# Substitutions in a nanobody modelled against a Hahella host-attachment protein

A helical histidine, flanked by an arginine and a cysteine and followed by an extended loop, marked the site examined here. It belonged to the Hahella protein required for attachment to host cells, of which the sequence below may be one domain. The binder was a 114-residue nanobody (VHH). Every structure and binding outcome described here was predicted by computation, not measured.

Target sequence: MTTWVLAADTTHARLFSCDTPKGALQELETLTHPINRLMEQKIVSDRNGGMMNGSGNHSYGEADRKKHEEVERFAKRVNERLNEGLNKKQYDKLYILSEPTFLGVLRRQMNSNVRHCVAAEVDKNLTVHPVKDIRGHLPDYL

Starting nanobody: QVQLVESGGGLVQVGGSLRLSCVVSGSTLIFPLMGWYRQAPGKRREMVADIIIGEPPNYAGSVKGRFTISRDNAKKTSYLQMNNVKPEDTGVYYCRLGLGGGYWGQGTQVTVSS

In silico complex, binder last:
Amino acid sequence: MTTWVLAADTTHARLFSCDTPKGALQELETLTHPINRLMEQKIVSDRNGGMMNGSGNHSYGEADRKKHEEVERFAKRVNERLNEGLNKKQYDKLYILSEPTFLGVLRRQMNSNVRHCVAAEVDKNLTVHPVKDIRGHLPDYL
Amino acid sequence: QVQLVESGGGLVQVGGSLRLSCVVSGSTLIFPLMGWYRQAPGKRREMVADIIIGEPPNYAGSVKGRFTISRDNAKKTSYLQMNNVKPEDTGVYYCRLGLGGGYWGQGTQVTVSS
């Protein structure tokens, strides 16, 4: 019986495994949001004369829409990784610790098979915390 | 430590209604799965209803259309509304969180009398 733990926000997703119910977490991998692509898009827009006046009141809405699209795309990558792991039988129980807004996006996109493996969630952003601190937010018995 | 406290059980007449509640305390965890099970005397514990965040409720065939499960995530509470109860609904009703060997309450007795 293998448990996976996901600690995520809109920029990073850290994935851990635990092979025993009371064991320490072992870090498997980190997925990184493509923030550089979004930032490069903003830089190019600014260099072309800043705010493009063709759509006057749309400059803020356009940046927000692109940010939402990138968050949606990152959540999709995270969910695909969780689904891949489940299909390969790499876990049968999942805990998610996530920044609250990102948690909502993850839930909305999550397929039923993965969703049925989620034992509990923590709606806190712990992605930059040490692994021991992350473990401490989970039940003693996984 | 996670604690589940069921309430709302008791005596109810055939055709009547009863509302069970389950309050989760002792944890800041969010449990996507909340459910209700029951055990009649001499029988195995059986699923009655469950609800997973983001999915429609699921019901045992014997209670579909008569029972309704709901949840209040802010209050960490699960509800089972039992309508048009039948004698076969008699048993101990257990609240459940999580998968497999998850967390269980101690149960609340429901007795349906004529």

Numbering is sequential along each chain and follows no antibody scheme. All substitutions were in the nanobody, and each round was compared with the parent sequence, meaning the best design up to that point.

In the starting model, CDR1 lay along target Val118, Ala120, Glu121 and Asp123 and reached target Pro139. CDR2 met target Ser112, Arg115 and His116, while CDR3 rested on target His116 and Cys117.

## Round 1: p.Phe31Leu and p.Leu99Phe

Phe31 in CDR1 had packed against target Ala120, and Leu99 in CDR3 against target His116 and Cys117. Replacing both was predicted to be strongly deleterious, and the parent sequence was kept. The variant could not be placed reliably on the target. Losing the ring at 31 or adding bulk at 99 could have been responsible.

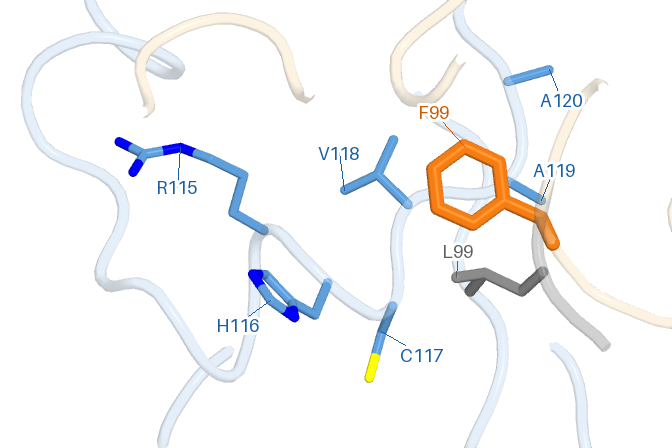
Close-up of p.Leu99Phe near target His116 and Cys117, overlaid on the parent pose, with the old side chain gray, the new one orange and target residues blue. The close-ups each come from a single predicted structure, whose polar contacts are dashed; the text follows the consensus of the predictions, so the two can differ.

## Round 2: p.Phe31Tyr, p.Pro32Thr and p.Tyr103Phe

Phe31 had rested on target Ala120 and Pro32 on target Val118, Ala120 and Glu121, while Tyr103 had grazed target Pro139. The combination was predicted to be beneficial and became the parent sequence.

Tyr31 kept the Ala120 contact, and Phe103 made no persistent contact. Thr32 hydrogen-bonded to the backbone of target Val118 and Ala119 and also paired with Ala119 through its own main chain. Binder Ile53 gained packing on target Arg107, while binder Glu55 lost its bond to target Ser112. Satisfying exposed backbone groups may have helped, but no substitution was isolated.

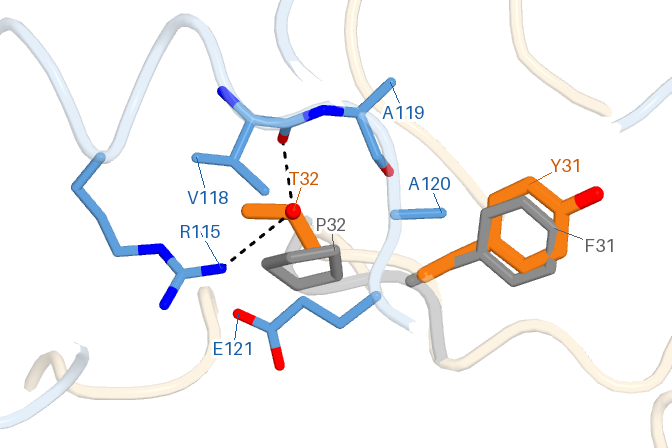
Close-up of p.Pro32Thr and p.Phe31Tyr with target Val118, Ala119, Ala120 and Glu121.

## Round 3: p.Leu99Gly

Leu99 had packed against target His116. Removing its side chain was expected to hurt greatly, so leucine stayed. No dependable pose emerged, suggesting that this parent needed either the leucine's packing or its restraint on CDR3.

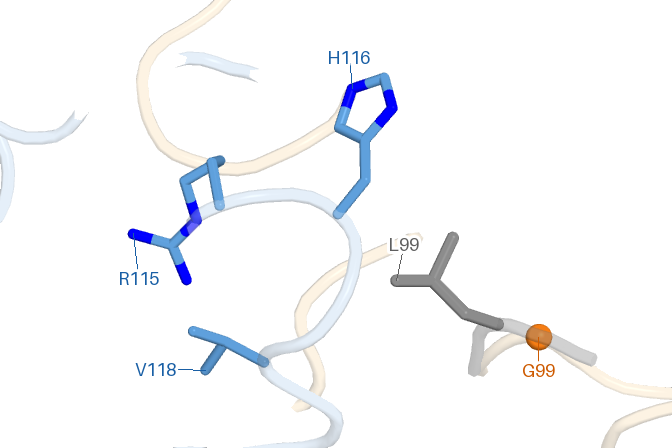
Close-up of p.Leu99Gly, overlaid on the parent pose, with target Arg115, His116 and Val118.

## Round 4: p.Thr32Pro and p.Leu99Gly

Thr32 had bonded to the backbone of target Val118 and Ala119, and Leu99 had lain against target His116. Together, the substitutions were predicted to be helpful, and both were carried forward.

Pro32 packed on target Val118 and Glu121. In CDR3, Gly99 formed a main-chain hydrogen bond with target Val118, and Gly100 formed one with target His116. Binder Ile53 left target Arg107, and binder Glu55 lost its bond to His116. Because Gly99 had been deleterious alongside Thr32, its effect depended on position 32. Proline may have set CDR1 so that CDR3 could approach the target backbone.

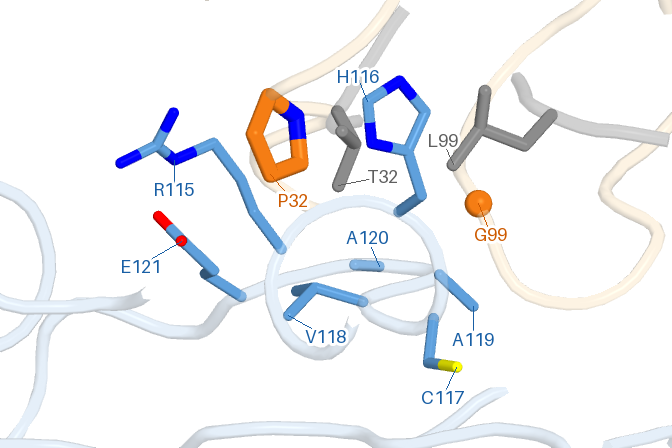
Close-up of p.Thr32Pro and p.Leu99Gly with target His116, Val118 and Glu121.

## Round 5: p.Glu55Pro and p.Gly99Asp

Glu55 in CDR2 had packed and formed a salt bridge with target Arg115, and Gly99 had paired with target Val118. The prediction was strongly deleterious, leaving the parent sequence unchanged.

Pro55 kept only the packing, and Asp99 merely brushed target Lys93 and His116. Both CDR3 backbone bonds disappeared, although binder Ile53 regained target Arg107. Aspartate may have displaced the loop, but the proline's share was unresolved.

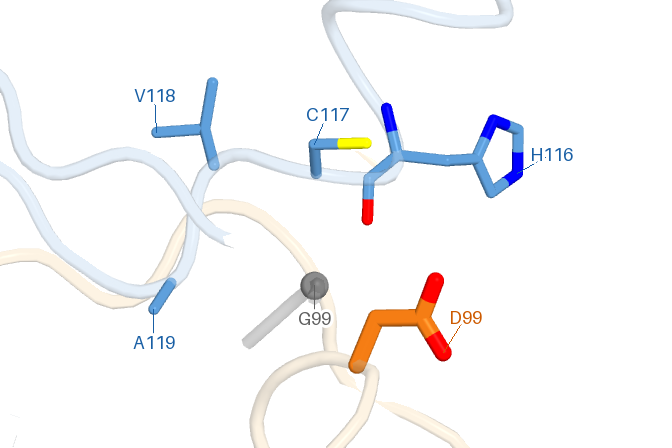
Close-up of p.Gly99Asp with target His116, Cys117 and Val118.

## Round 6: p.Ile30Val and p.Asp50Arg

Ile30 in CDR1 had paired with the backbone of target Glu121 and packed on target Glu121 and Asp123. Asp50 in CDR2 had only skimmed target His116. This pair was expected to hurt and was not retained.

Val30 preserved both Glu121 interactions but no longer reached Asp123, and Arg50 remained marginal. Either the lost packing or a positive charge near the target's Arg115 and His116 might explain the decline.

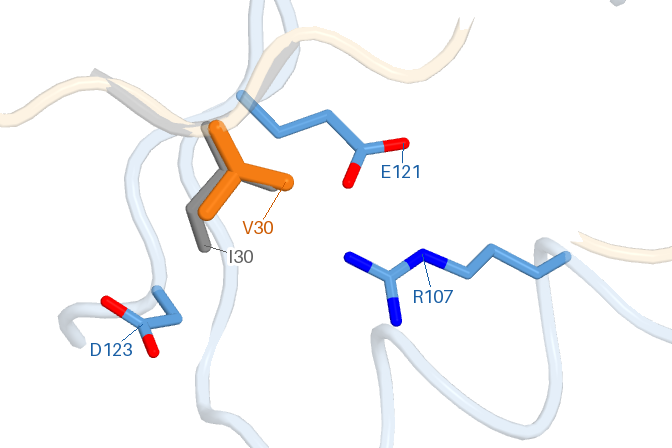
Close-up of p.Ile30Val with target Glu121 and Asp123.

## Round 7: p.Leu33Ile

Leu33 in CDR1 had made glancing contact with target His116. Its replacement was predicted to be neutral, and the parent sequence stood. Ile33 packed more fully on the histidine, but exchanging one hydrophobic isomer for another apparently added little.

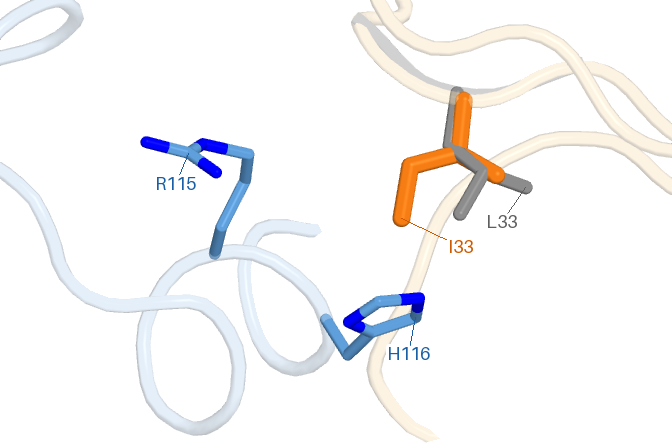
Close-up of p.Leu33Ile with target Arg115 and His116.

## Round 8: p.Tyr31Asp, p.Gly98Asn and p.Gly100Glu

Tyr31 had covered target Ala120, Gly98 had lightly touched target Val118 and Ala119, and Gly100 had bonded to the backbone of target His116. The set was predicted to be very harmful and was discarded. The binder's position became uncertain. Aspartate would suit a small nonpolar surface poorly, and the other side chains might have crowded CDR3.

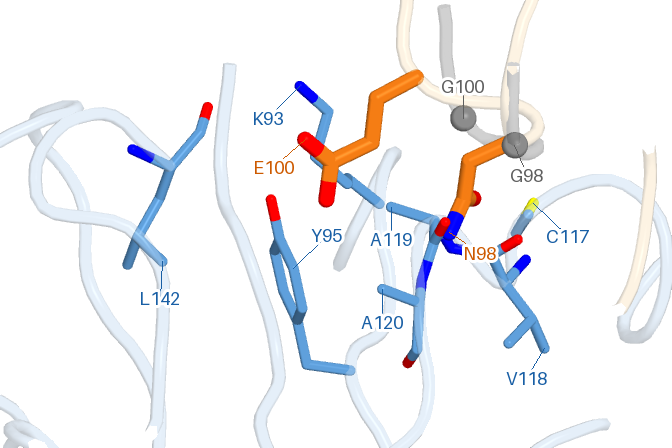
Close-up of p.Gly100Glu and p.Gly98Asn, overlaid on the parent pose, with target Lys93, Val118 and Ala119.

## Round 9: p.Gly100Pro

Gly100 had shared a main-chain hydrogen bond with target His116. Proline here was expected to hurt severely, and glycine was kept.

Pro100 packed on target Lys93, but the His116 bond was lost, as was the neighboring bond from binder Gly99 to target Val118. Proline has no amide hydrogen and restricts backbone angles, which probably made it incompatible with this pairing.

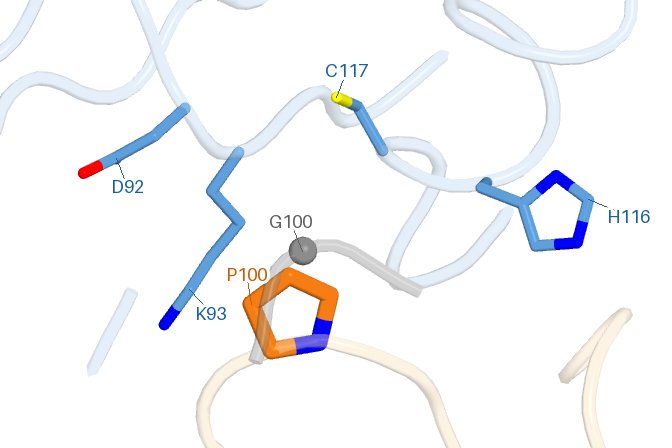
Close-up of p.Gly100Pro with target Lys93 and His116.

## Round 10: p.Glu55Asp, p.Gly99Ile and p.Gly100Pro

Glu55 had formed a salt bridge with target Arg115, while Gly99 and Gly100 had paired with target Val118 and His116, respectively. A strongly deleterious effect was predicted, and none of the three was adopted.

Asp55 preserved the salt bridge, Ile99 packed on target His116 and Cys117, and Pro100 only grazed target Lys93. Binder Ile53 also met target Arg107. These contacts apparently did not make up for the two lost backbone bonds, and Pro100 alone had already been predicted to be harmful.

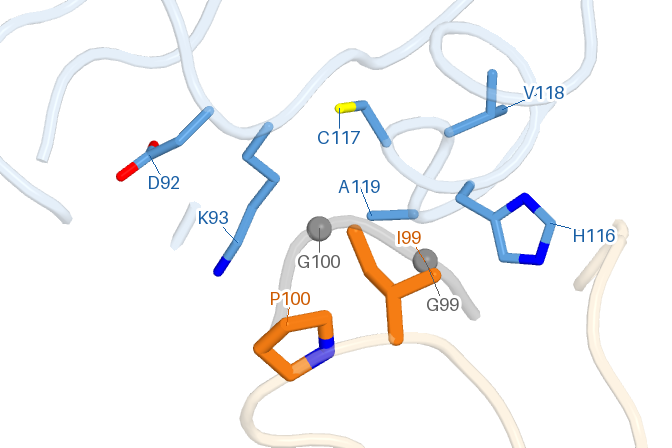
Close-up of p.Gly99Ile and p.Gly100Pro with target Lys93, His116, Cys117 and Val118.

## Round 11: p.Leu29Val, p.Pro32Tyr and p.Gly98Trp

Leu29 in CDR1 had packed on target Ala120 and Pro139, and Pro32 on target Val118 and Glu121. Gly98 had sat at the edge of target Val118 and Ala119. The variant was predicted to be highly deleterious and was dropped. It had no well-defined pose, perhaps because two large aromatic groups competed for space near Val118, although shortening residue 29 could also have mattered.

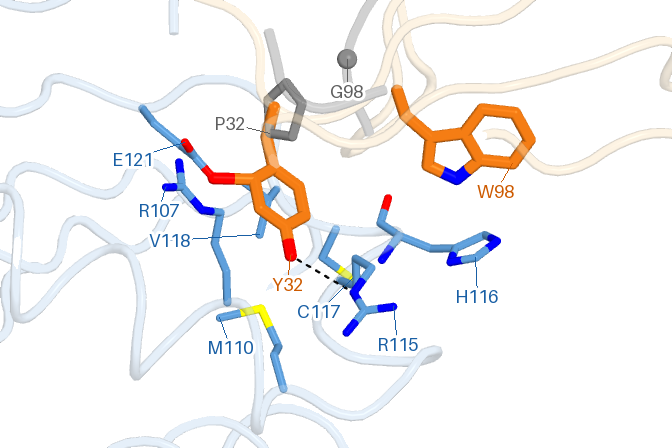
Close-up of p.Pro32Tyr and p.Gly98Trp with target Arg115, Val118 and Glu121.

## Round 12: p.Pro32Val and p.Arg96Ile

Pro32 had lain against target Val118 and Glu121, whereas Arg96 in CDR3 had made no lasting target contact. Changing both was expected to hurt substantially, so the parent sequence remained. No reliable placement was found. Valine lacks proline's backbone constraint, and replacing the arginine might have altered CDR3 indirectly.

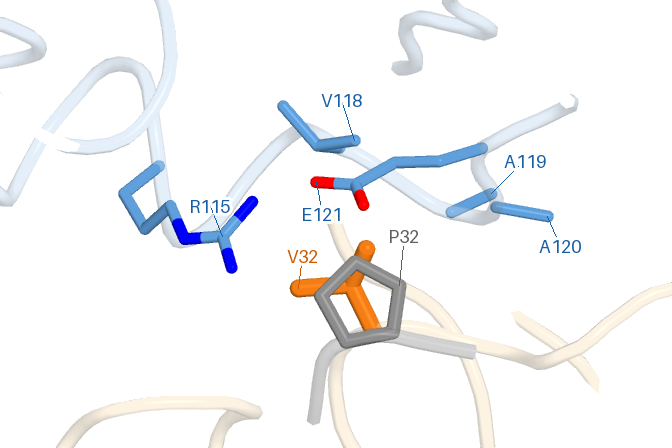
Close-up of p.Pro32Val with target Val118, Ala120 and Glu121.

## Round 13: p.Glu55Thr

Glu55 had engaged target Arg115 through packing and a salt bridge. Threonine was predicted to be beneficial and entered the parent sequence.

Thr55 kept the packing without the charge pair, and binder Asp50 gained a hydrogen bond to target His116. The shorter side chain may have let CDR2 settle nearer the histidine. Exposed salt bridges often contribute little, because water competes for both partners.

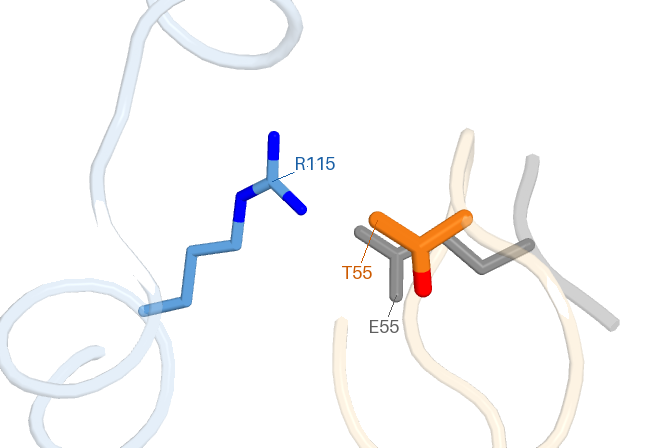
Close-up of p.Glu55Thr with target Arg115.

## Round 14: p.Asp50Ser, p.Gly98Phe and p.Gly100Asn

Asp50 and the main chain of Gly100 had each hydrogen-bonded to target His116, while Gly98 had brushed target Val118 and Ala119. These substitutions were predicted to be very harmful and were set aside. The complex could not be modelled with confidence. Both bonds to the histidine were plausibly disturbed, and phenylalanine may have lacked room.

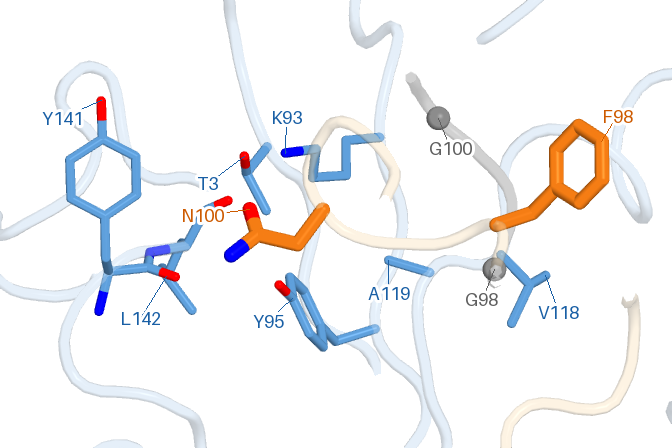
Close-up of p.Gly100Asn and p.Gly98Phe, overlaid on the parent pose, with target Lys93, Val118 and Ala119.

## Round 15: p.Pro32Ile

Pro32 had packed on target Val118 and Glu121. Isoleucine alone was predicted to be strongly deleterious, and proline was retained. No convincing pose remained. Threonine, valine and isoleucine had now all fared poorly alongside Gly99, suggesting that this arrangement needed proline's compact, rigid ring more than hydrophobic bulk.

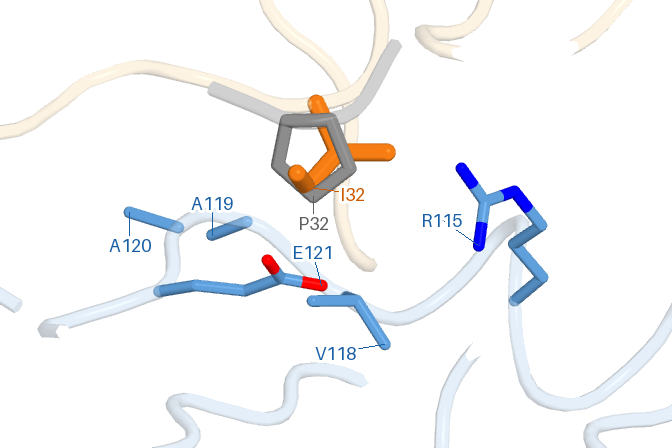
Close-up of p.Pro32Ile with target Val118, Ala120 and Glu121.

## Round 16: p.Ile30Val, p.Tyr31Phe and p.Gly98Ser

Ile30 had contacted target Glu121 and Asp123, Tyr31 had rested on target Ala120, and Gly98 had skimmed target Val118 and Ala119. The three together were expected to hurt greatly and were not kept. The pose became unreliable, which the contacts did not readily explain for such modest changes. Every variant replacing Gly98 had fared badly, but always with other substitutions present.

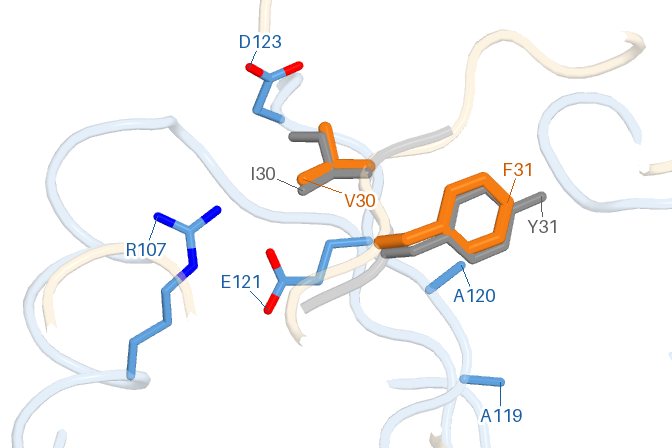
Close-up of p.Ile30Val and p.Tyr31Phe with target Ala120, Glu121 and Asp123.

## Round 17: p.Gly99Leu

Gly99 had paired with the backbone of target Val118. Restoring the original leucine was predicted to be severely harmful, so glycine stayed. The model gave no trustworthy placement. Leucine had been accommodated in earlier sequences, but here it probably obstructed the close approach of CDR3.

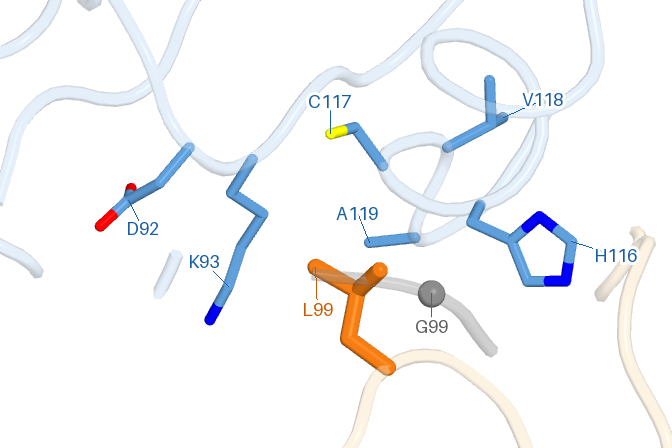
Close-up of p.Gly99Leu with target His116, Cys117 and Val118.

## The resulting design

The best design was the round 13 sequence, carrying p.Phe31Tyr, p.Glu55Thr, p.Leu99Gly and p.Tyr103Phe. It was predicted to be far better than the starting nanobody, with moderate confidence in its interface.

Final nanobody: QVQLVESGGGLVQVGGSLRLSCVVSGSTLIYPLMGWYRQAPGKRREMVADIIIGTPPNYAGSVKGRFTISRDNAKKTSYLQMNNVKPEDTGVYYCRLGGGGGFWGQGTQVTVSS

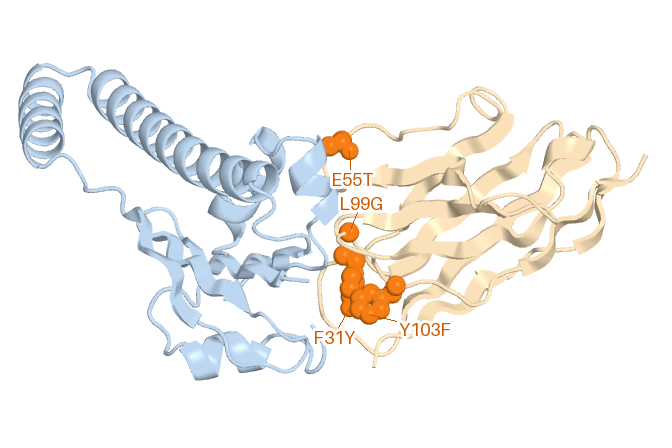
The whole final complex, with the target pale blue, the binder pale orange and side chains differing from the start shown as orange spheres.

## What the predictions favored at this site

The predictions favored main-chain pairing along the target's stretch from His116 to Glu121. Binder Gly100, Gly99 and Ile30 bonded to target His116, Val118 and Glu121, respectively. Glycine was preferred at 99 and 100, together with proline at 32 against target Val118 and Glu121.

Around this core, the favored design placed hydrophobic binder side chains on the target: Leu29 on Ala120 and Pro139, Ile30 reaching Asp123, and an aromatic residue at 31 on Ala120. Leucine or isoleucine served at 33 against target His116. In CDR2, Asp50 bonded to that histidine, Ile52 packed on it and on target Arg115, and Ile53 met target Arg107. Neutral threonine at 55 was preferred to a salt-bridging glutamate. The individual contributions of binder Tyr31 and Phe103 remained unresolved.

The models argued against proline at 100, leucine at 99 in the final arrangement, and β-branched residues at 32 alongside Gly99. Less directly, they disfavored other side chains at 98 to 100. Binder positions 32 and 99 were best chosen together, since the predicted effect of one depended on the other.